User: How can a binder grip a site made mostly of loops, where charged side chains, aromatic rings and backbone groups all need suitable partners? The target is bacterial asparagine synthetase B, and the design is a 69-residue minibinder.

Target: MRQLIVLMFIAVASFSVQAQKFKGLDVSPLDKIQFPSDHGEAKTLLHVLYSRPQLKARELTKLAPHGKIWRTGANEAVEITFNVPMYLGETAIPVGSYSLFTIPGESEWTVIINKATNIWGAYNYSANKDVVRMQVPVVQTDQSLEAFSIAIEAIEEEIHLHIGWDTVRISVPFRK

Starting binder: MDFDRMSADELARELYRRFPDFGIPRREVREVLEDDDARADVADALRLDGDSEAANLVHDIIVDELADR

Computed backbone of the complex, before any changes:
Amino acid sequence: MRQLIVLMFIAVASFSVQAQKFKGLDVSPLDKIQFPSDHGEAKTLLHVLYSRPQLKARELTKLAPHGKIWRTGANEAVEITFNVPMYLGETAIPVGSYSLFTIPGESEWTVIINKATNIWGAYNYSANKDVVRMQVPVVQTDQSLEAFSIAIEAIEEEIHLHIGWDTVRISVPFRK
Amino acid sequence: MDFDRMSADELARELYRRFPDFGIPRREVREVLEDDDARADVADALRLDGDSEAANLVHDIIVDELADR
């Protein structure tokens, strides 16, 4: 009887005890990119956190429809942190963290730096929190990127944030 | 699970059961899902089943419908 009670208690405990639930890997992994790309004592000027959806044989215009505010990736809106003041066009962007939203278009995208942070999707987007908007041209390529991708590179006096997915490429020209 | 036969309220409950951090108030989601075409589009997206991609697509459908109001 005591062994039956212990076995029953173990079985109930095993059945009712749920280990801490850790989520599996997201199908659109969160990634970080920084500029400069080296680590250690070198100070980064900016970094980007973004989730990377894949096409999976879907059409880009269905995933990122033209003319509509878009989180610019998956899950959370892209988050960009400037460790020094930056410019986009003539607009100063203070040190801090911002969301990066876009409005996709056929010949150009509107890039939006917004004061909001920790935003899932675009529901809580508010134009009242825009710091700056810039329209940038679309460059079409013949190479499809399966995963939504961001790269950062210095071009002359500018720091370009390149965004690519499928055959679409845009560049956002930040300046110190 | 037969999403095509769910009411707006049933589909909204199932959505939040799968994606508790969806980020849109349930009342607004339910109001959008009262439209048959929007509900069908959401049902189609939910067939991706248990995947954050489904949550992303449903979110975009709902936000788009709310912007038209």

Model: It has to cover nonpolar surface while replacing the hydrogen bonds that polar groups make with water. All structures and outcomes here are computed predictions, so real binding may differ.

User: Binder N56, in helix 4, hydrogen-bonds to target R71 and N75 and rests against A74 and W120. Does N56->Q make this a weaker binder?

Model: Yes, far weaker in the prediction, with no reliable bound arrangement. Glutamine keeps the amide, but its extra carbon probably pushes that group past its partners. The start remains the current lead.

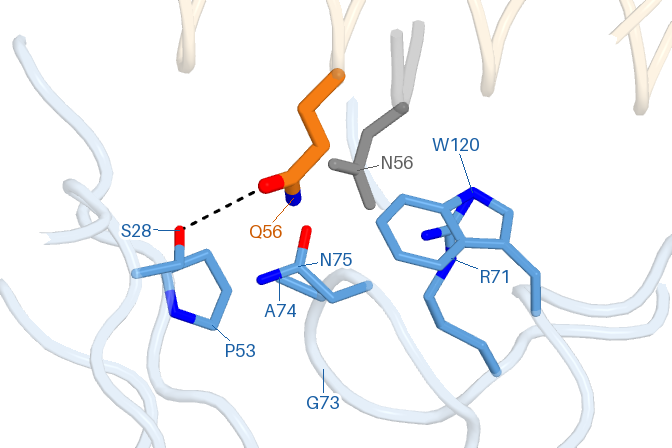
N56->Q near target R71, N75 and W120, with the old side chain gray, the new one orange and target residues blue. Here and below, any dashes link polar atoms that lie close in one sampled model; the discussion ignores those that don't recur across predictions.

User: Explain what N56->D does at that same spot between target R71 and N75.

Model: It is predicted to impair binding, and the placement is uncertain. Aspartate matches asparagine in size, but its side chain cannot donate a hydrogen bond, suggesting that donor chemistry matters alongside length.

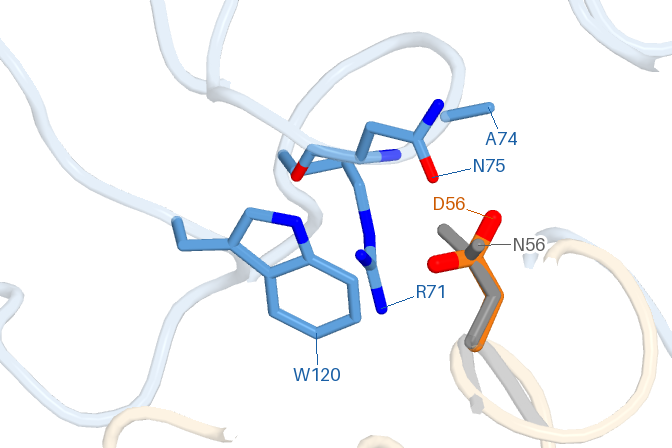
N56->D overlaid on the starting pose, near target R71, A74, N75 and W120.

User: Binder loop residue D21 has no steady contact, while H59 touches target W120, G121 and Y123 and hydrogen-bonds to the backbone of A122 and Y123. Predict the consequence of D21->V/H59->A.

Model: Probably much weaker engagement, without a dependable complex. Losing the well-connected histidine ring is the likelier cause, though the pair doesn't isolate it.

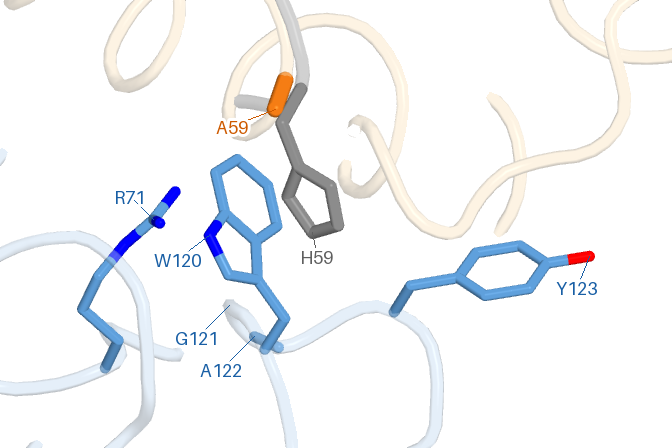
H59->A beside target W120, G121, A122 and Y123.

User: Binder E53 touches target V27 and forms salt bridges with target K56 and R58. Should I expect E53->K/H59->Y, which also replaces that histidine, to boost binding?

Model: No, expect a steep decline. No clear binding mode emerges. Lysine may be repelled by the positive pair, and tyrosine may be too large for the histidine's place.

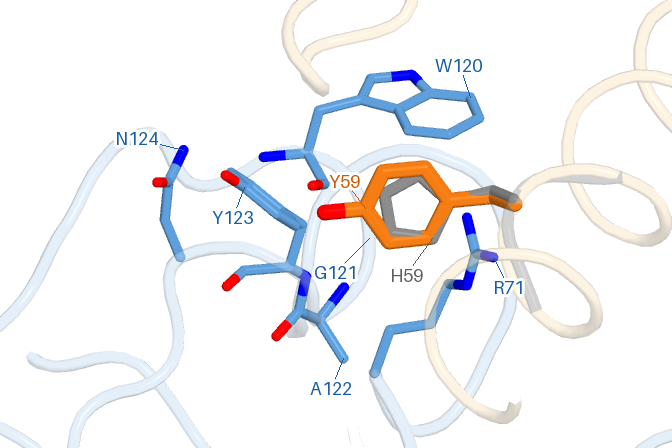
H59->Y overlaid on the starting pose, near target R71, W120 and Y123.

User: Binder V63 lies against target Y123. Does N56->Q/V63->G, which also alters the asparagine beside target R71, bind less or more avidly than the current lead?

Model: Much less avidly, by prediction, with no settled placement. N56->Q is already damaging alone, so any cost of glycine, which tends to loosen helices, cannot be separated.

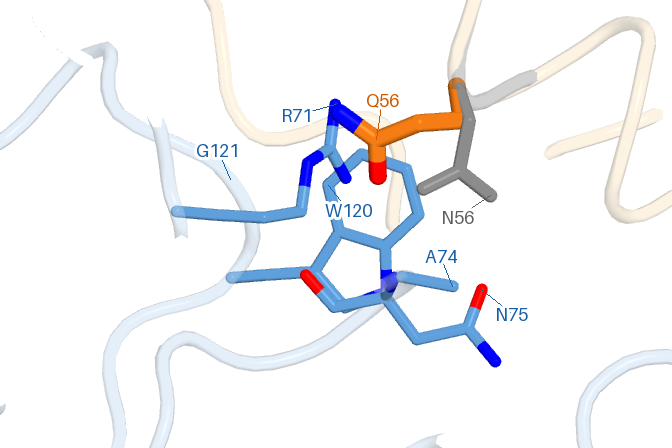
N56->Q overlaid on the starting pose, near target R71, N75 and W120.

User: Binder F22 grazes target W120, and binder E53 makes those salt bridges. What's the effect of F22->I/E53->W?

Model: Negative, and strongly so in the prediction. The complex is too uncertain to read, but trading a charge partner for a bulky neutral ring plausibly contributes.

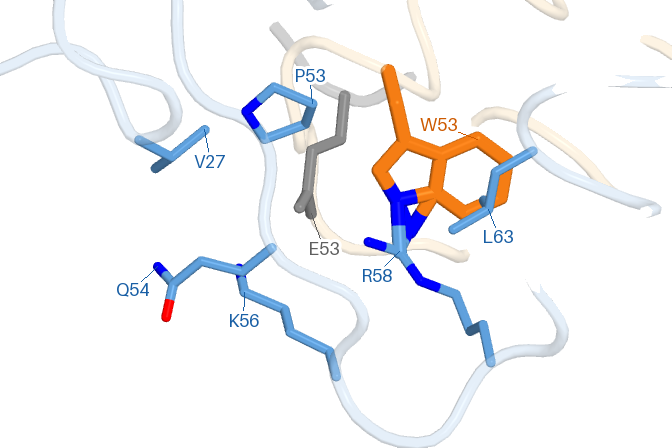
E53->W near target V27, K56 and R58.

User: Binder I24, in the same loop as F22, leans on target Y123. Would F22->W/I24->R weaken binding?

Model: Yes, predicted binding is far weaker, with no trustworthy geometry. Tryptophan may crowd the loop, or arginine may suit the tyrosine contact poorly. None of the substitutions so far is kept.

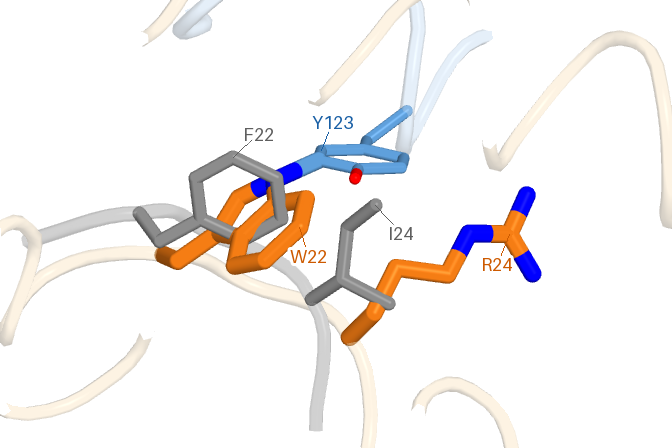
F22->W/I24->R with target Y123.

User: Binder P25 sits against target Y123, and binder D64 forms a salt bridge with target K68. Explain what P25->V/D64->W does.

Model: It enhances predicted binding and becomes the current lead. V25 only brushes target Y123, but W64 lies against target P65 and K68 and hydrogen-bonds to the I69 backbone. Binder D68 now pairs with target K68, and binder V63 reaches target A122, although binder H59 loses its backbone hydrogen bonds and its contact with target G121. The indole's broad face and NH donor may drive the gain, but both substitutions come together.

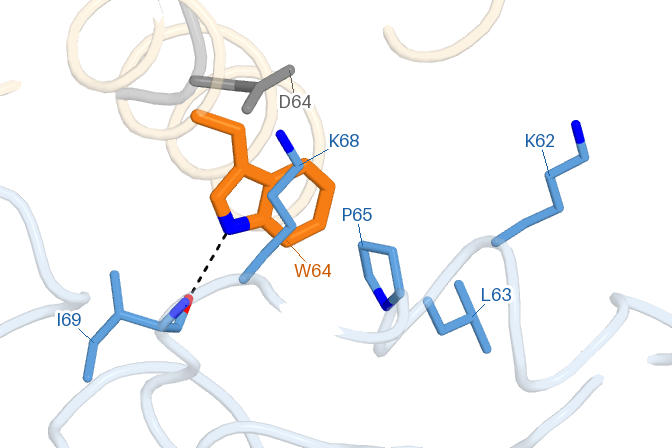
D64->W near target P65, K68 and I69.

User: Binder I24 touches target Y123, and binder H59 still meets target W120 and Y123. Predict the consequence of I24->F/H59->F.

Model: Probably far weaker engagement, with no convincing complex. Every H59 replacement fares badly, hinting that a small polar ring fits best, though each has a companion substitution.

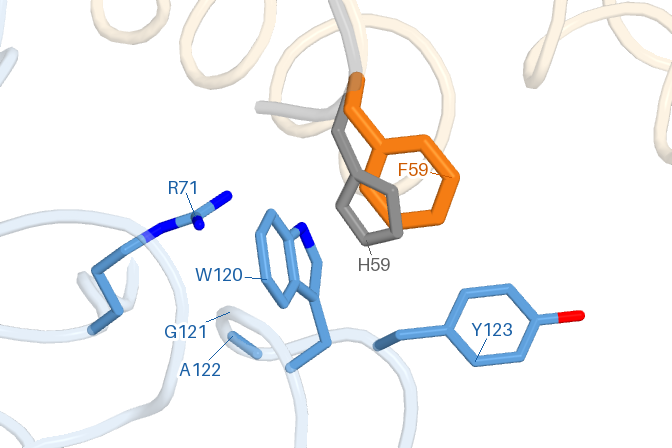
H59->F beside target R71, W120 and Y123.

User: Binder S52 hydrogen-bonds to target D26. Should I expect a boost from S52->V?

Model: No, expect a decline. Valine only skims target D26 and N75, and the lost hydroxyl is the likely reason. Elsewhere, binder W64 gains packing with target I69, while binder E28 loses packing with target Y123.

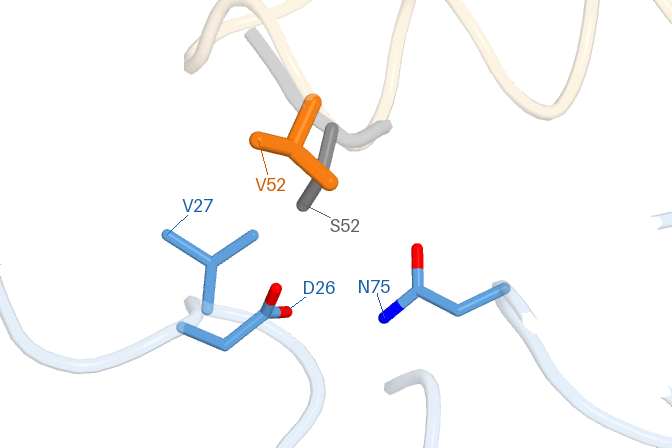
S52->V near target D26, V27 and N75.

User: Binder V25 and L48 lightly touch target Y123 and R58, respectively. Does V25->P/L48->Y bind less or more avidly than the current lead?

Model: More avidly, as modelled, so both are carried forward. The restored proline settles against target Y123, and Y48, in helix 3, against target R58. Binder L57 and H59 also pick up target L63 and G121, respectively. Aromatic rings pair well with arginine, and proline may steady its loop, so either could be responsible.

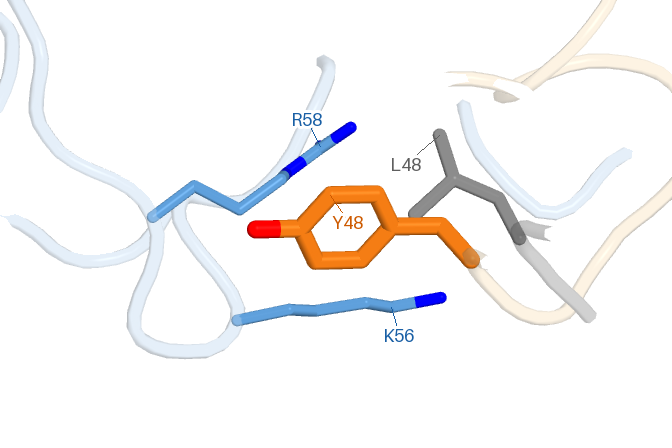
L48->Y beside target K56 and R58.

User: With binder Y48 on target R58 and binder V63 on target A122 and Y123, what's the effect of Y48->L/V63->I?

Model: Negative, by prediction. L48 hardly reaches the arginine, and although I63 keeps valine's partners, binder L66 loses target Y123. Either the missing ring or the extra bulk could explain it.

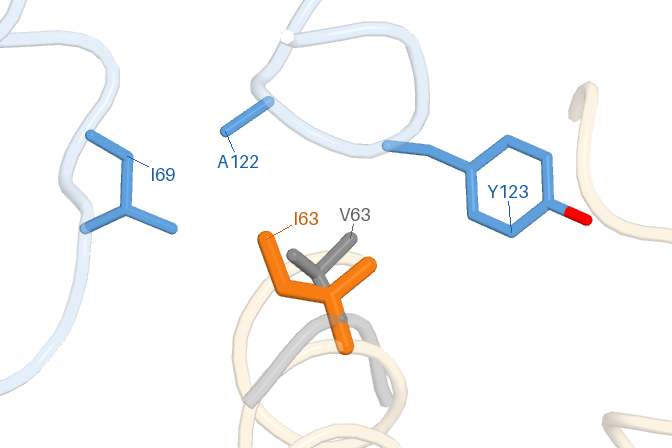
V63->I near target I69, A122 and Y123.

User: Binder W64 covers target P65 and K68 and bonds to the I69 backbone. I wonder whether W64->S makes a weaker binder.

Model: Yes, a far weaker one is predicted. Serine touches and hydrogen-bonds to target K68, but the proline contact and backbone bond disappear. This single substitution supports tryptophan's importance.

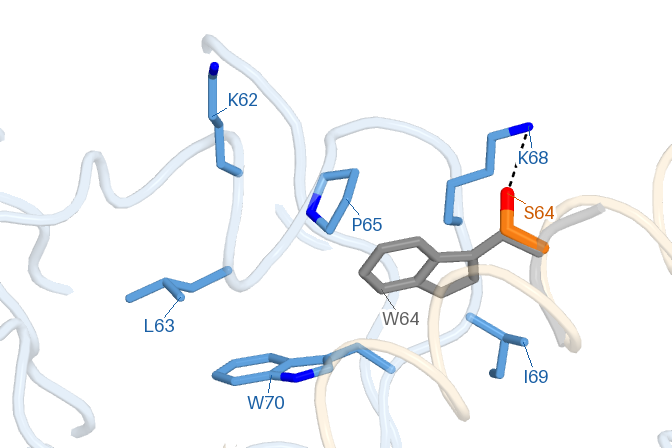
W64->S near target P65, K68 and I69.

User: Binder N56 still bonds to target R71 and N75, and binder L57 meets target L63. Explain what N56->S/L57->K does.

Model: It severely impairs predicted binding, leaving the placement unresolved. Serine may be too short to bridge asparagine's partners, while lysine puts charge at a nonpolar contact.

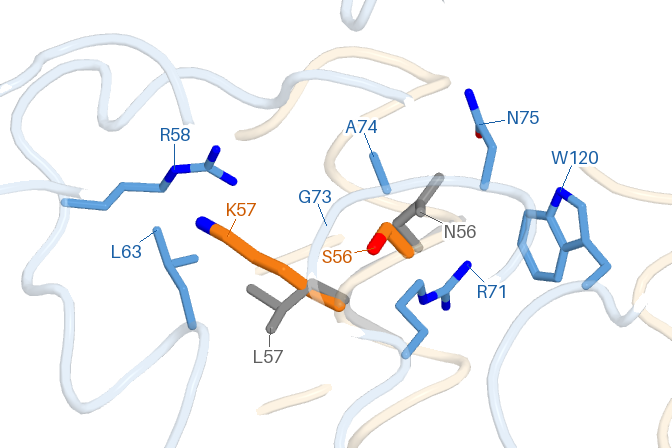
N56->S/L57->K overlaid on the current lead's pose, near target L63, R71 and N75.

User: Binder A55 now makes only glancing contact with target W120. Predict the consequence of A55->K.

Model: Probably stronger engagement, making this the current lead. K55 rests against target W120, plausibly because its long chain reaches a ring that also welcomes positive charge. Binder E53 shifts its packing from target V27 to R58, and binder H59 loses target G121.

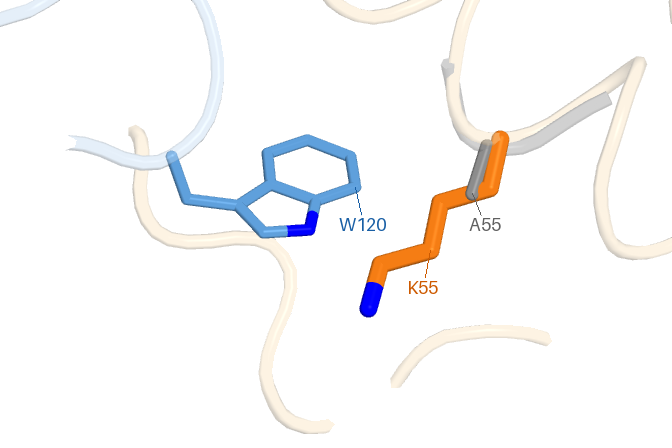
A55->K beside target W120.

User: Should I expect W64->Q, replacing the ring at target P65, K68 and I69, to boost binding?

Model: No, expect a large decline. Glutamine still touches target P65 and K68 but lacks the bond to I69. As with serine, a smaller polar group apparently cannot replace the indole's surface and well-placed donor.

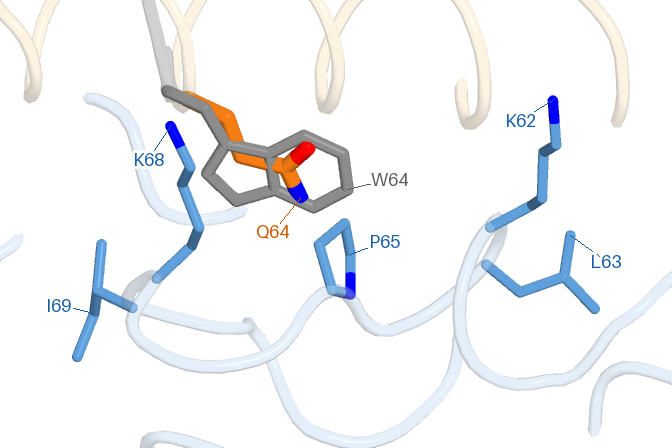
W64->Q near target P65, K68 and I69.

User: Which design comes out best overall?

Model: The one carrying L48->Y/A55->K/D64->W, predicted to bind far better than the start, with a confidently modelled interface.

Final binder: MDFDRMSADELARELYRRFPDFGIPRREVREVLEDDDARADVADALRYDGDSEAKNLVHDIIVWELADR

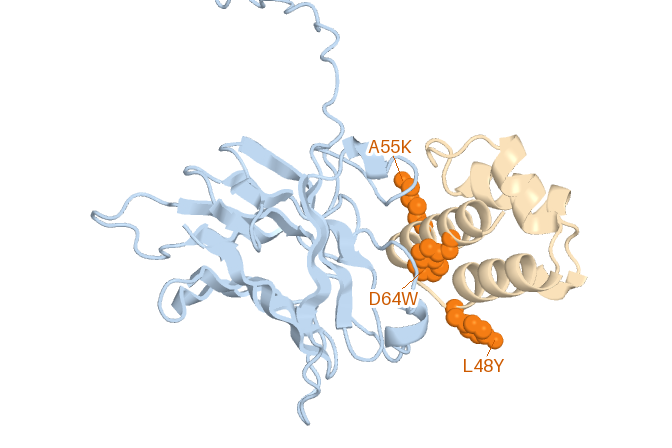
The final complex, with the target pale blue, the binder pale orange and side chains that differ from the start as orange spheres.

User: What does this target want from a binder?

Model: The predictions favor an interface carried by helix 4. Single substitutions support asparagine at binder 56 for target R71 and N75, tryptophan at 64 for target P65, K68 and I69, and lysine at 55 for target W120. They also favor serine over valine at 52, although that contact isn't evident in the final complex.

Paired substitutions more tentatively favor binder E53 near the target's positive charges, L57 against target L63, and H59, V63, I24 and P25 around target Y123. Binder Y48 may help, though in the final complex it is binder D49 and E53 that engage target R58.

The predictions argue against resizing or charging binder N56, putting small polar residues at 64 and, less certainly, replacing H59 or placing positive charge at 24, 53 or 57.